Editing a minibinder against a putative pre-16S rRNA nuclease from Cyanobacteriota

Target sequence: MERISALGLDVGKKRIGVAGCDGTGLIATGLTTIERQSFPQDVQQLEALVKEREVQLLVIGLPYSMDGTIGFQAKKVQKFAKRLSTALELPIEYIDERLTSVEAETHLKSQKKYSRYNKGLVDRLAATIILQQWLDQRRASLI

Starting binder: SEEEKRFLEREIRIQEENIEENRRSMRKLEEMLRDLEREGPGAERERRAVRRLMRVVRKMQRKAVEHYKELRRRLAEVERELAQ

Co-folded model of the target and the binder:
């Protein structure tokens, strides 16, 4: 399997969950959760990770509407992703969130009463799920 | 090769950290579920979501452990070759 360094992102309104892969490109793991401030501040944190890990690619979850169309949330994610791609000079690939278990996480992320347990946990897990799905698809496509 | 040995040793440490992080995540999810069990029927959607996440973390842990074991096997092979 060709080695790859990718970051997986779960882009939410208030937080960005971040996952990375191991040196073999087989296993995704949660790295951090970014509390969104401004685009320049958010990019700065991601840029540090990109440099540290020599990232070649961003993998971003895309929250399609249940009917398969690109709704308001997915459009916001795409706009943010395009700005990131330009700023970081990295390609973007999308993972359809309907094909992962990320939908369950969306409900929990919106619940303020679980914030003491969450502390970005659910966001990091969502990013991990997104990246792992992409890694699994990449491995399957090489046969 | 000595290069391959160093790579494998690094990857093993990465998986050890990943396995531990998965354990911590599972403990936090278990705490959430315990609290949600006390909230009665109004929280059933949240309980299902937490249980689904727990299944995901268990699957991730199985993959990490399997990969860790494979890395250990490969390291042992490389070490035998270098001893020759």
């Amino acid at each position: 399997m060709e080695r790859i360094s990718a970051l997986g992102l779960d882009v939410g309104k208030k937080r960005i969950g971040v996952a990375g892969c191991d040196g073999t490109g087989l296993i995704a793991t949660g790295l951090t959760t970014i509390e969104r401030q401004s685009f320049p501040q958010d990019v700065q944190q991601l840029e540090a990770l990109v440099k540290e890990r020599e990232v070649q690619l961003l993998v971003i979850g895309l929250p399609y509407s249940m009917d398969g169309t690109i709704g308001f949330q997915a459009k916001k994610v795409q706009k943010f992703a395009k700005r990131l791609s330009t700023a970081l000079e990295l390609p973007i690939e999308y993972i359809d969130e309907r094909l992962t278990s990320v939908e369950a996480e969306t409900h929990l992320k919106s619940q303020k009463k679980y914030s003491r347990y969450n502390k970005g946990l659910v966001d990091r897990l969502a990013a991990t799920i997104i990246l792992q799905q992409w890694l699994d698809q990449r491995r399957a496509s090489l046969i | 090769s000595e290069e391959e040995k160093r790579f494998l040793e690094r990857e093993i440490r990465i998986q050890e950290e990943n396995i531990e992080e998965n354990r911590r995540s599972m403990r936090k999810l278990e705490e959430m579920l315990r609290d949600l069990e006390r909230e009665g029927p109004g929280a059933e959607r949240e309980r299902r979501a937490v249980r689904r996440l727990m299944r995901v973390v268990r699957k991730m842990q199985r993959k990490a452990v399997e990969h860790y074991k494979e890395l250990r096997r490969r390291l042992a092979e490389v070490e035998r070759e270098l001893a020759q």

All structures and binding outcomes here are computed predictions, with nothing measured in the lab.

1. How does Arg45→Thr affect the binder compared with the starting design, the first incumbent? Result: It is predicted to match the incumbent, which stays. In the binder's second helix, arginine rests against the target's His107, while the shorter threonine hardly reaches it. That contact seems to contribute little.

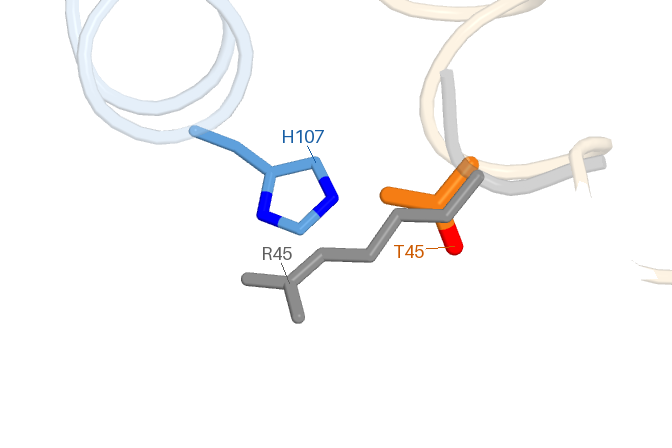
Arg45→Thr beside target His107, with the old side chain in gray, the new one in orange and target residues in blue. These views use one predicted model apiece and draw its polar contacts as dashes; the description keeps to bonds found in a majority of the models.

2. Is the Met32→Gln candidate predicted to bind more tightly or more loosely than the incumbent? Result: More loosely, by prediction, so it is dropped. Methionine in the binder's first helix lies against target Tyr117; glutamine meets Tyr114 instead, and nearby packing rearranges. A polar amide may suit this aromatic patch less well than a hydrophobic side chain.

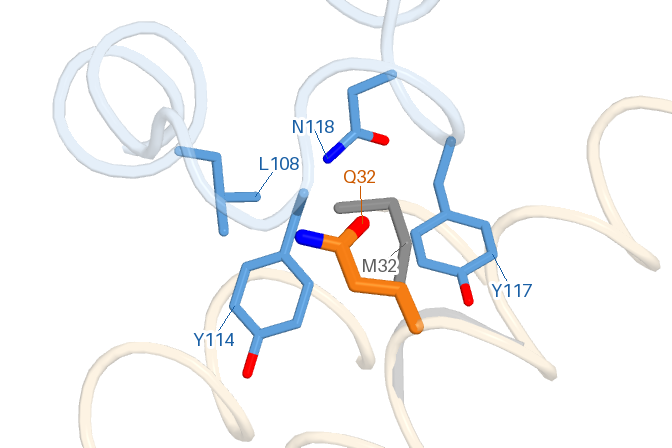
Met32→Gln among target Leu108, Tyr114, Tyr117 and Asn118.

3. Can Leu36→Ile be regarded as beneficial for engaging the target? Result: No, it is predicted to be inconsequential, and leucine stays. Both hydrophobic isomers touch target Tyr114 from the first helix. A hydrogen bond also appears between binder Gln15 and target Asp22, without evident benefit.

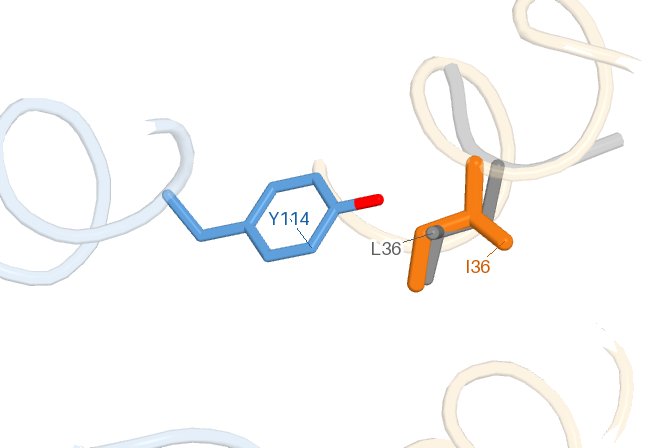
Leu36→Ile next to target Tyr114.

4. How does Glu46→Phe compare with the incumbent? Result: It probably performs alike in the model and is not adopted. The second-helix glutamate hydrogen-bonds to target His107 and touches Leu108. Phenylalanine gives up both interactions but sits against His107 and Gln111, so ring packing may offset the loss.

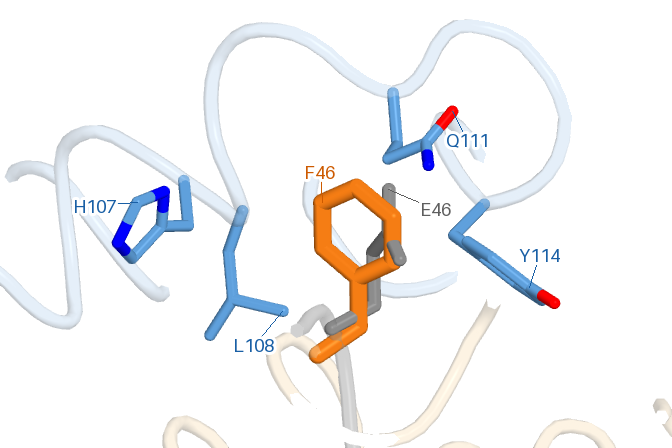
Glu46→Phe with target His107, Leu108, Gln111 and Tyr114.

5. Does Val50→Ile tighten or loosen modelled binding? Result: Neither; predicted binding is about the same, and valine stays. Either branched side chain in the second helix meets target Leu108, and the extra carbon finds no new partner.

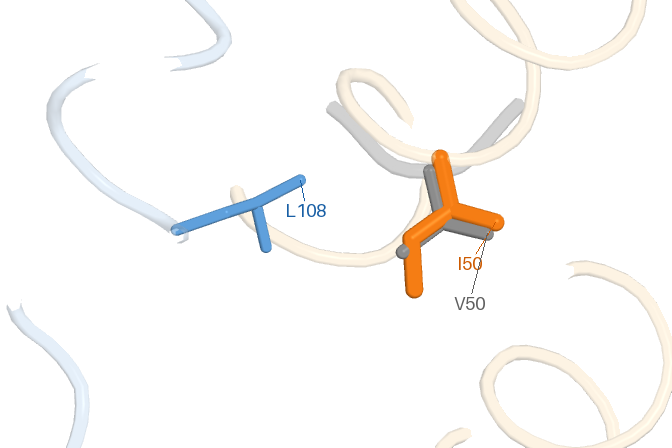
Val50→Ile beside target Leu108.

6. Is Ser25→Asn beneficial for engaging the target? Result: Yes, it is predicted to help, and this candidate becomes the incumbent. Serine in the first helix only grazes target Leu121 and Leu125, whereas the longer asparagine settles against Leu121. Binder Gln15 also gains a hydrogen bond to target Asp22. Because that bond brought no gain in candidate 3, the added reach at position 25 is the likelier explanation.

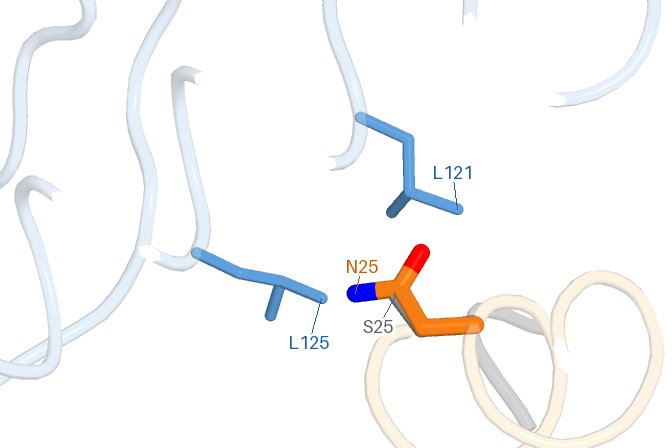
Ser25→Asn near target Leu121 and Leu125.

7. How does Arg10→His fare against the new incumbent? Result: The prediction puts them about level, so arginine stays. Neither residue makes lasting contact with the target from this spot in the first helix, which may explain the indifference.

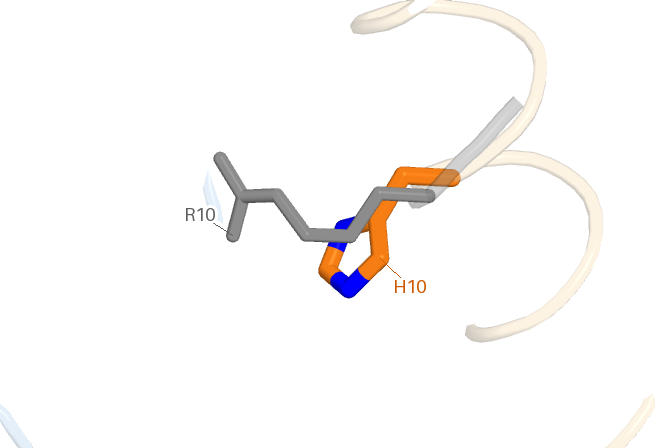
Arg10→His, with no target residue close enough to be drawn.

8. Is the Phe7→Tyr candidate expected to hold the target more tightly or more loosely? Result: More loosely, the model predicts, and it is set aside. Near the start of the first helix, phenylalanine contacts target Arg3 and Thr24. Tyrosine retains only Arg3, and binder His67 loses touch with target Ile27. The added hydroxyl may unsettle the fit against these target loops.

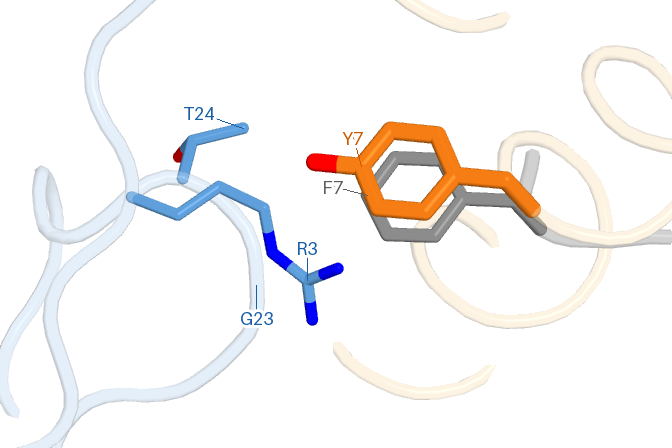
Phe7→Tyr with target Arg3, Gly23 and Thr24.

9. Can Ala64→Thr be counted as beneficial? Result: Yes, predicted binding improves, and the new incumbent carries Ser25→Asn + Ala64→Thr. In the second helix, both alanine and threonine merely brush Ile27 on a target strand, and binder Asn18 loses its hydrogen bond to target Thr29. The contacts do not explain the gain.

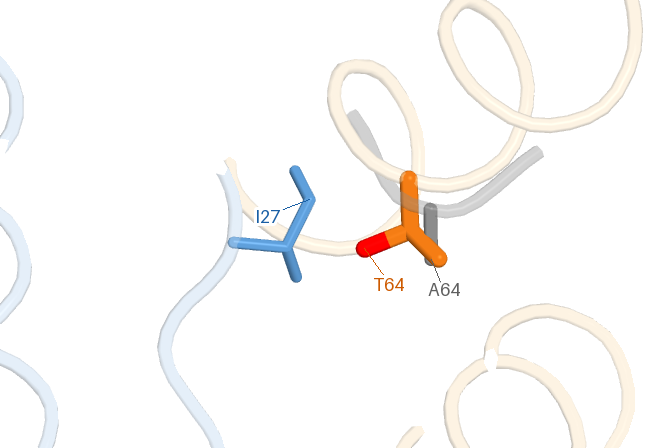
Ala64→Thr near target Ile27.

10. How does Lys28→Leu affect the binder relative to the incumbent? Result: It is predicted to underperform, so lysine stays. The first-helix lysine touches target Asn118 and Leu121, close to the similarly charged Arg124. Leucine removes that potential repulsion but keeps only the Leu121 contact. Lysine's reach and polar tip may matter more than the nearby charge.

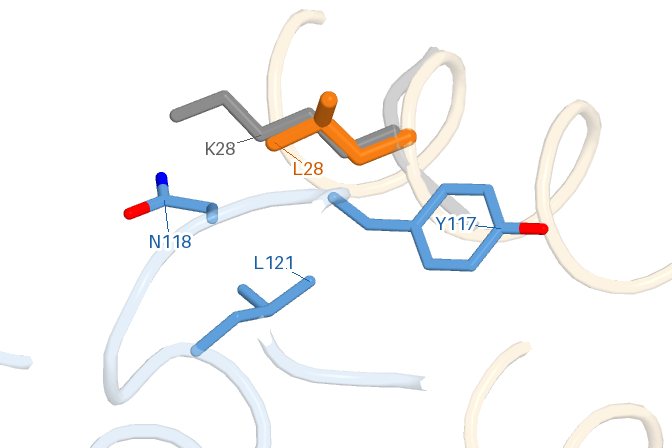
Lys28→Leu with target Tyr117, Asn118 and Leu121.

11. Does Glu11→Asn make computed binding tighter or looser? Result: Much looser in the prediction, and the edit is dropped. Glutamate in the first helix lies near the target's negatively charged Asp22, yet it hydrogen-bonds to the Gly23 backbone and nestles against Gly23 and Thr24. The shorter, neutral asparagine keeps the hydrogen bond but loses the packing, and binder Lys63 parts from target Gln132. A new salt bridge from binder Glu4 to target Arg3 does not compensate. Fit against this loop appears to outweigh charge relief.

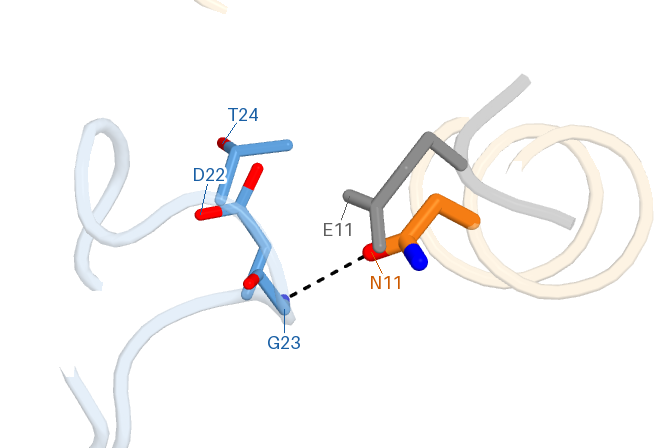
Glu11→Asn beside target Asp22, Gly23 and Thr24.

12. Is Asn18→Ser helpful for engaging the target? Result: No, it is predicted to be strongly detrimental, and asparagine stays. Both residues touch target Thr29 from the first helix, so the local contact explains little. Elsewhere some contacts form, but binder Glu11, Met60 and Lys63 lose target Thr24, Thr128 and Gln132, respectively. The smaller serine may let both helices shift.

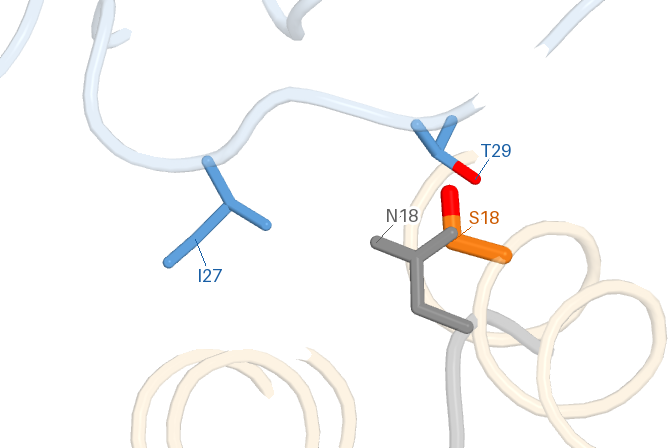
Asn18→Ser near target Ile27 and Thr29.

13. How does Glu11→Val compare with the incumbent? Result: It is predicted to do worse, and glutamate stays. Valine contacts target Asp22 and Thr24, but its hydrocarbon side chain cannot hydrogen-bond to the Gly23 backbone, and binder Lys63 again leaves target Gln132. Taken with candidate 11, this suggests that the loop favors a side chain that supplies packing and a hydrogen bond together.

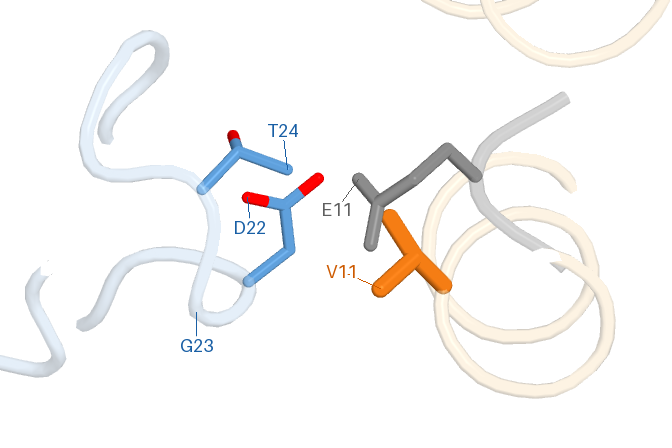
Glu11→Val beside target Asp22, Gly23 and Thr24.

14. Is the Thr64→Met candidate predicted to bind more tightly or more loosely? Result: Neither; it is expected to bind about as well, so threonine stays. Methionine extends from the second helix onto target Ile27, which threonine scarcely touches. More hydrophobic contact here apparently adds little.

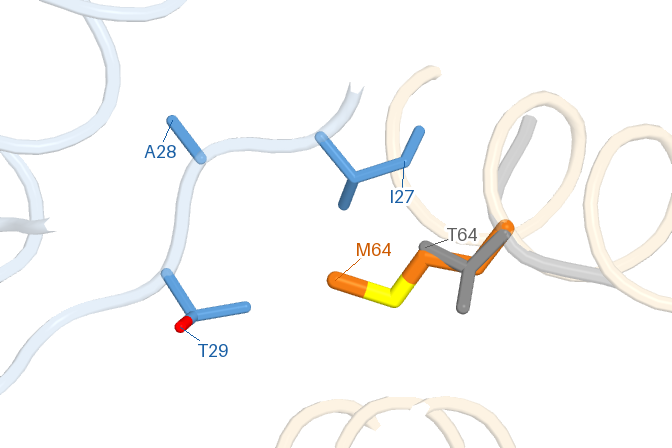
Thr64→Met with target Ile27, Ala28 and Thr29.

15. Can His67→Lys be regarded as beneficial? Result: No, the model predicts a large loss, and histidine stays. From the second helix, histidine hydrogen-bonds to target Asp22 and Thr24 and lies against Thr24, Leu26 and Ile27. Lysine loses both hydrogen bonds and the Leu26 contact, and despite its positive charge forms no salt bridge with Asp22. The rigid ring, able to donate and accept hydrogen bonds, probably fits in a way a flexible chain cannot.

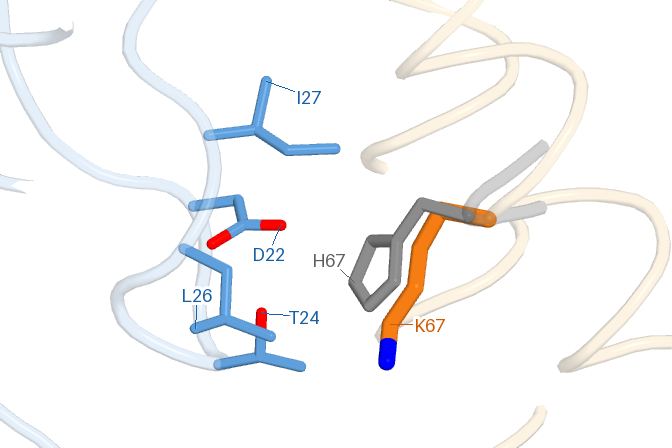
His67→Lys among target Asp22, Thr24, Leu26 and Ile27.

16. What does Met32→Phe do relative to the incumbent? Result: It is predicted to match it, and methionine stays. Phenylalanine preserves the contact with target Tyr117 and adds Leu108 and Tyr114. Given the loss with glutamine, a hydrophobic side chain on Tyr117 seems to be what counts, with no reward for extra bulk.

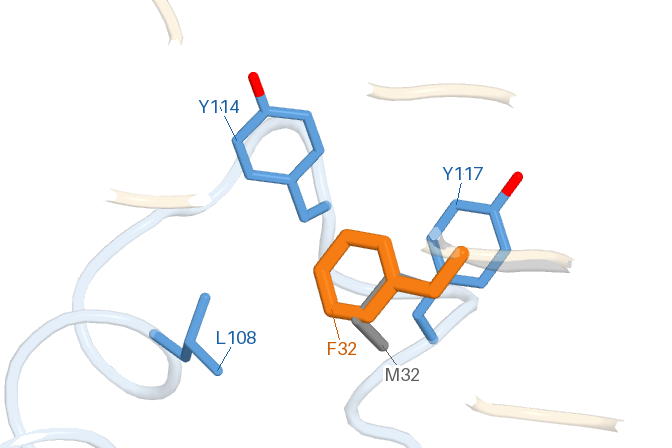
Met32→Phe with target Leu108, Tyr114 and Tyr117.

17. Is Arg52→Ile expected to give tighter or looser binding? Result: Neither, by prediction, so the incumbent stands. Arginine in the second helix makes only glancing contact with target Ala104, while isoleucine packs against it. Neither that small hydrophobic contact nor the charge seems decisive.

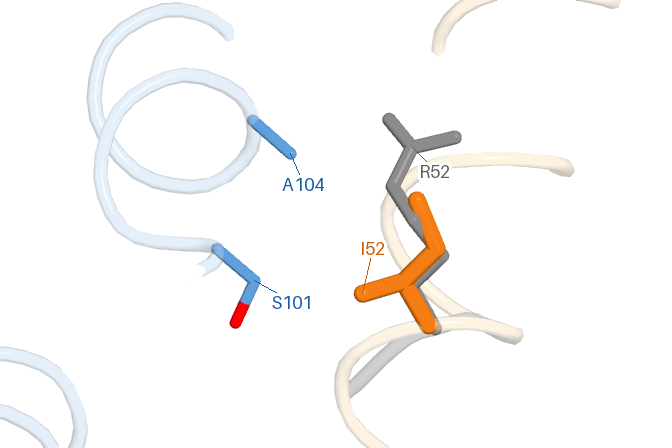
Arg52→Ile near target Ser101 and Ala104.

The best design overall is candidate 9, with Ser25→Asn + Ala64→Thr. It is predicted to bind better than the starting design, and its interface is modelled with confidence.

Final binder: SEEEKRFLEREIRIQEENIEENRRNMRKLEEMLRDLEREGPGAERERRAVRRLMRVVRKMQRKTVEHYKELRRRLAEVERELAQ

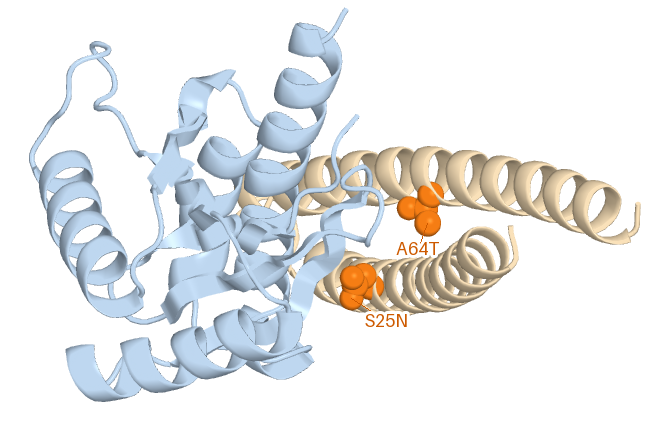
The whole final complex, with the target in pale blue, the binder in pale orange and the side chains that differ from the start as orange spheres.

What does this target want from a binder? The predictions favor, above all, a close polar fit to the target stretch from Asp22 to Thr29. On the binder, that means a hydrogen-bonding histidine ring at 67, glutamate's reach and backbone hydrogen bond at 11, and asparagine over the smaller serine at 18. Phenylalanine is preferred to tyrosine at 7, and threonine to alanine at 64, where methionine does about as well.

Along the target's helices, the predictions favor binder Asn25 and Lys28 against target Leu121, and a hydrophobic residue at 32 against target Tyr117. Binder Leu29, Leu53, Val56, Val57 and Met60 supply further hydrophobic packing, and binder Glu39 and Lys63 form salt bridges with target Lys113 and Asp136, though none of these was edited. Binder positions 10, 36, 45, 46, 50 and 52 each tolerate the one substitution tried.

The predictions argue against shortening the side chain at 11 or 18, swapping the ring at 67 for lysine, or placing glutamine at 32. They also caution against replacing a residue just because it sits near a like charge, or assuming that more contact improves predicted binding.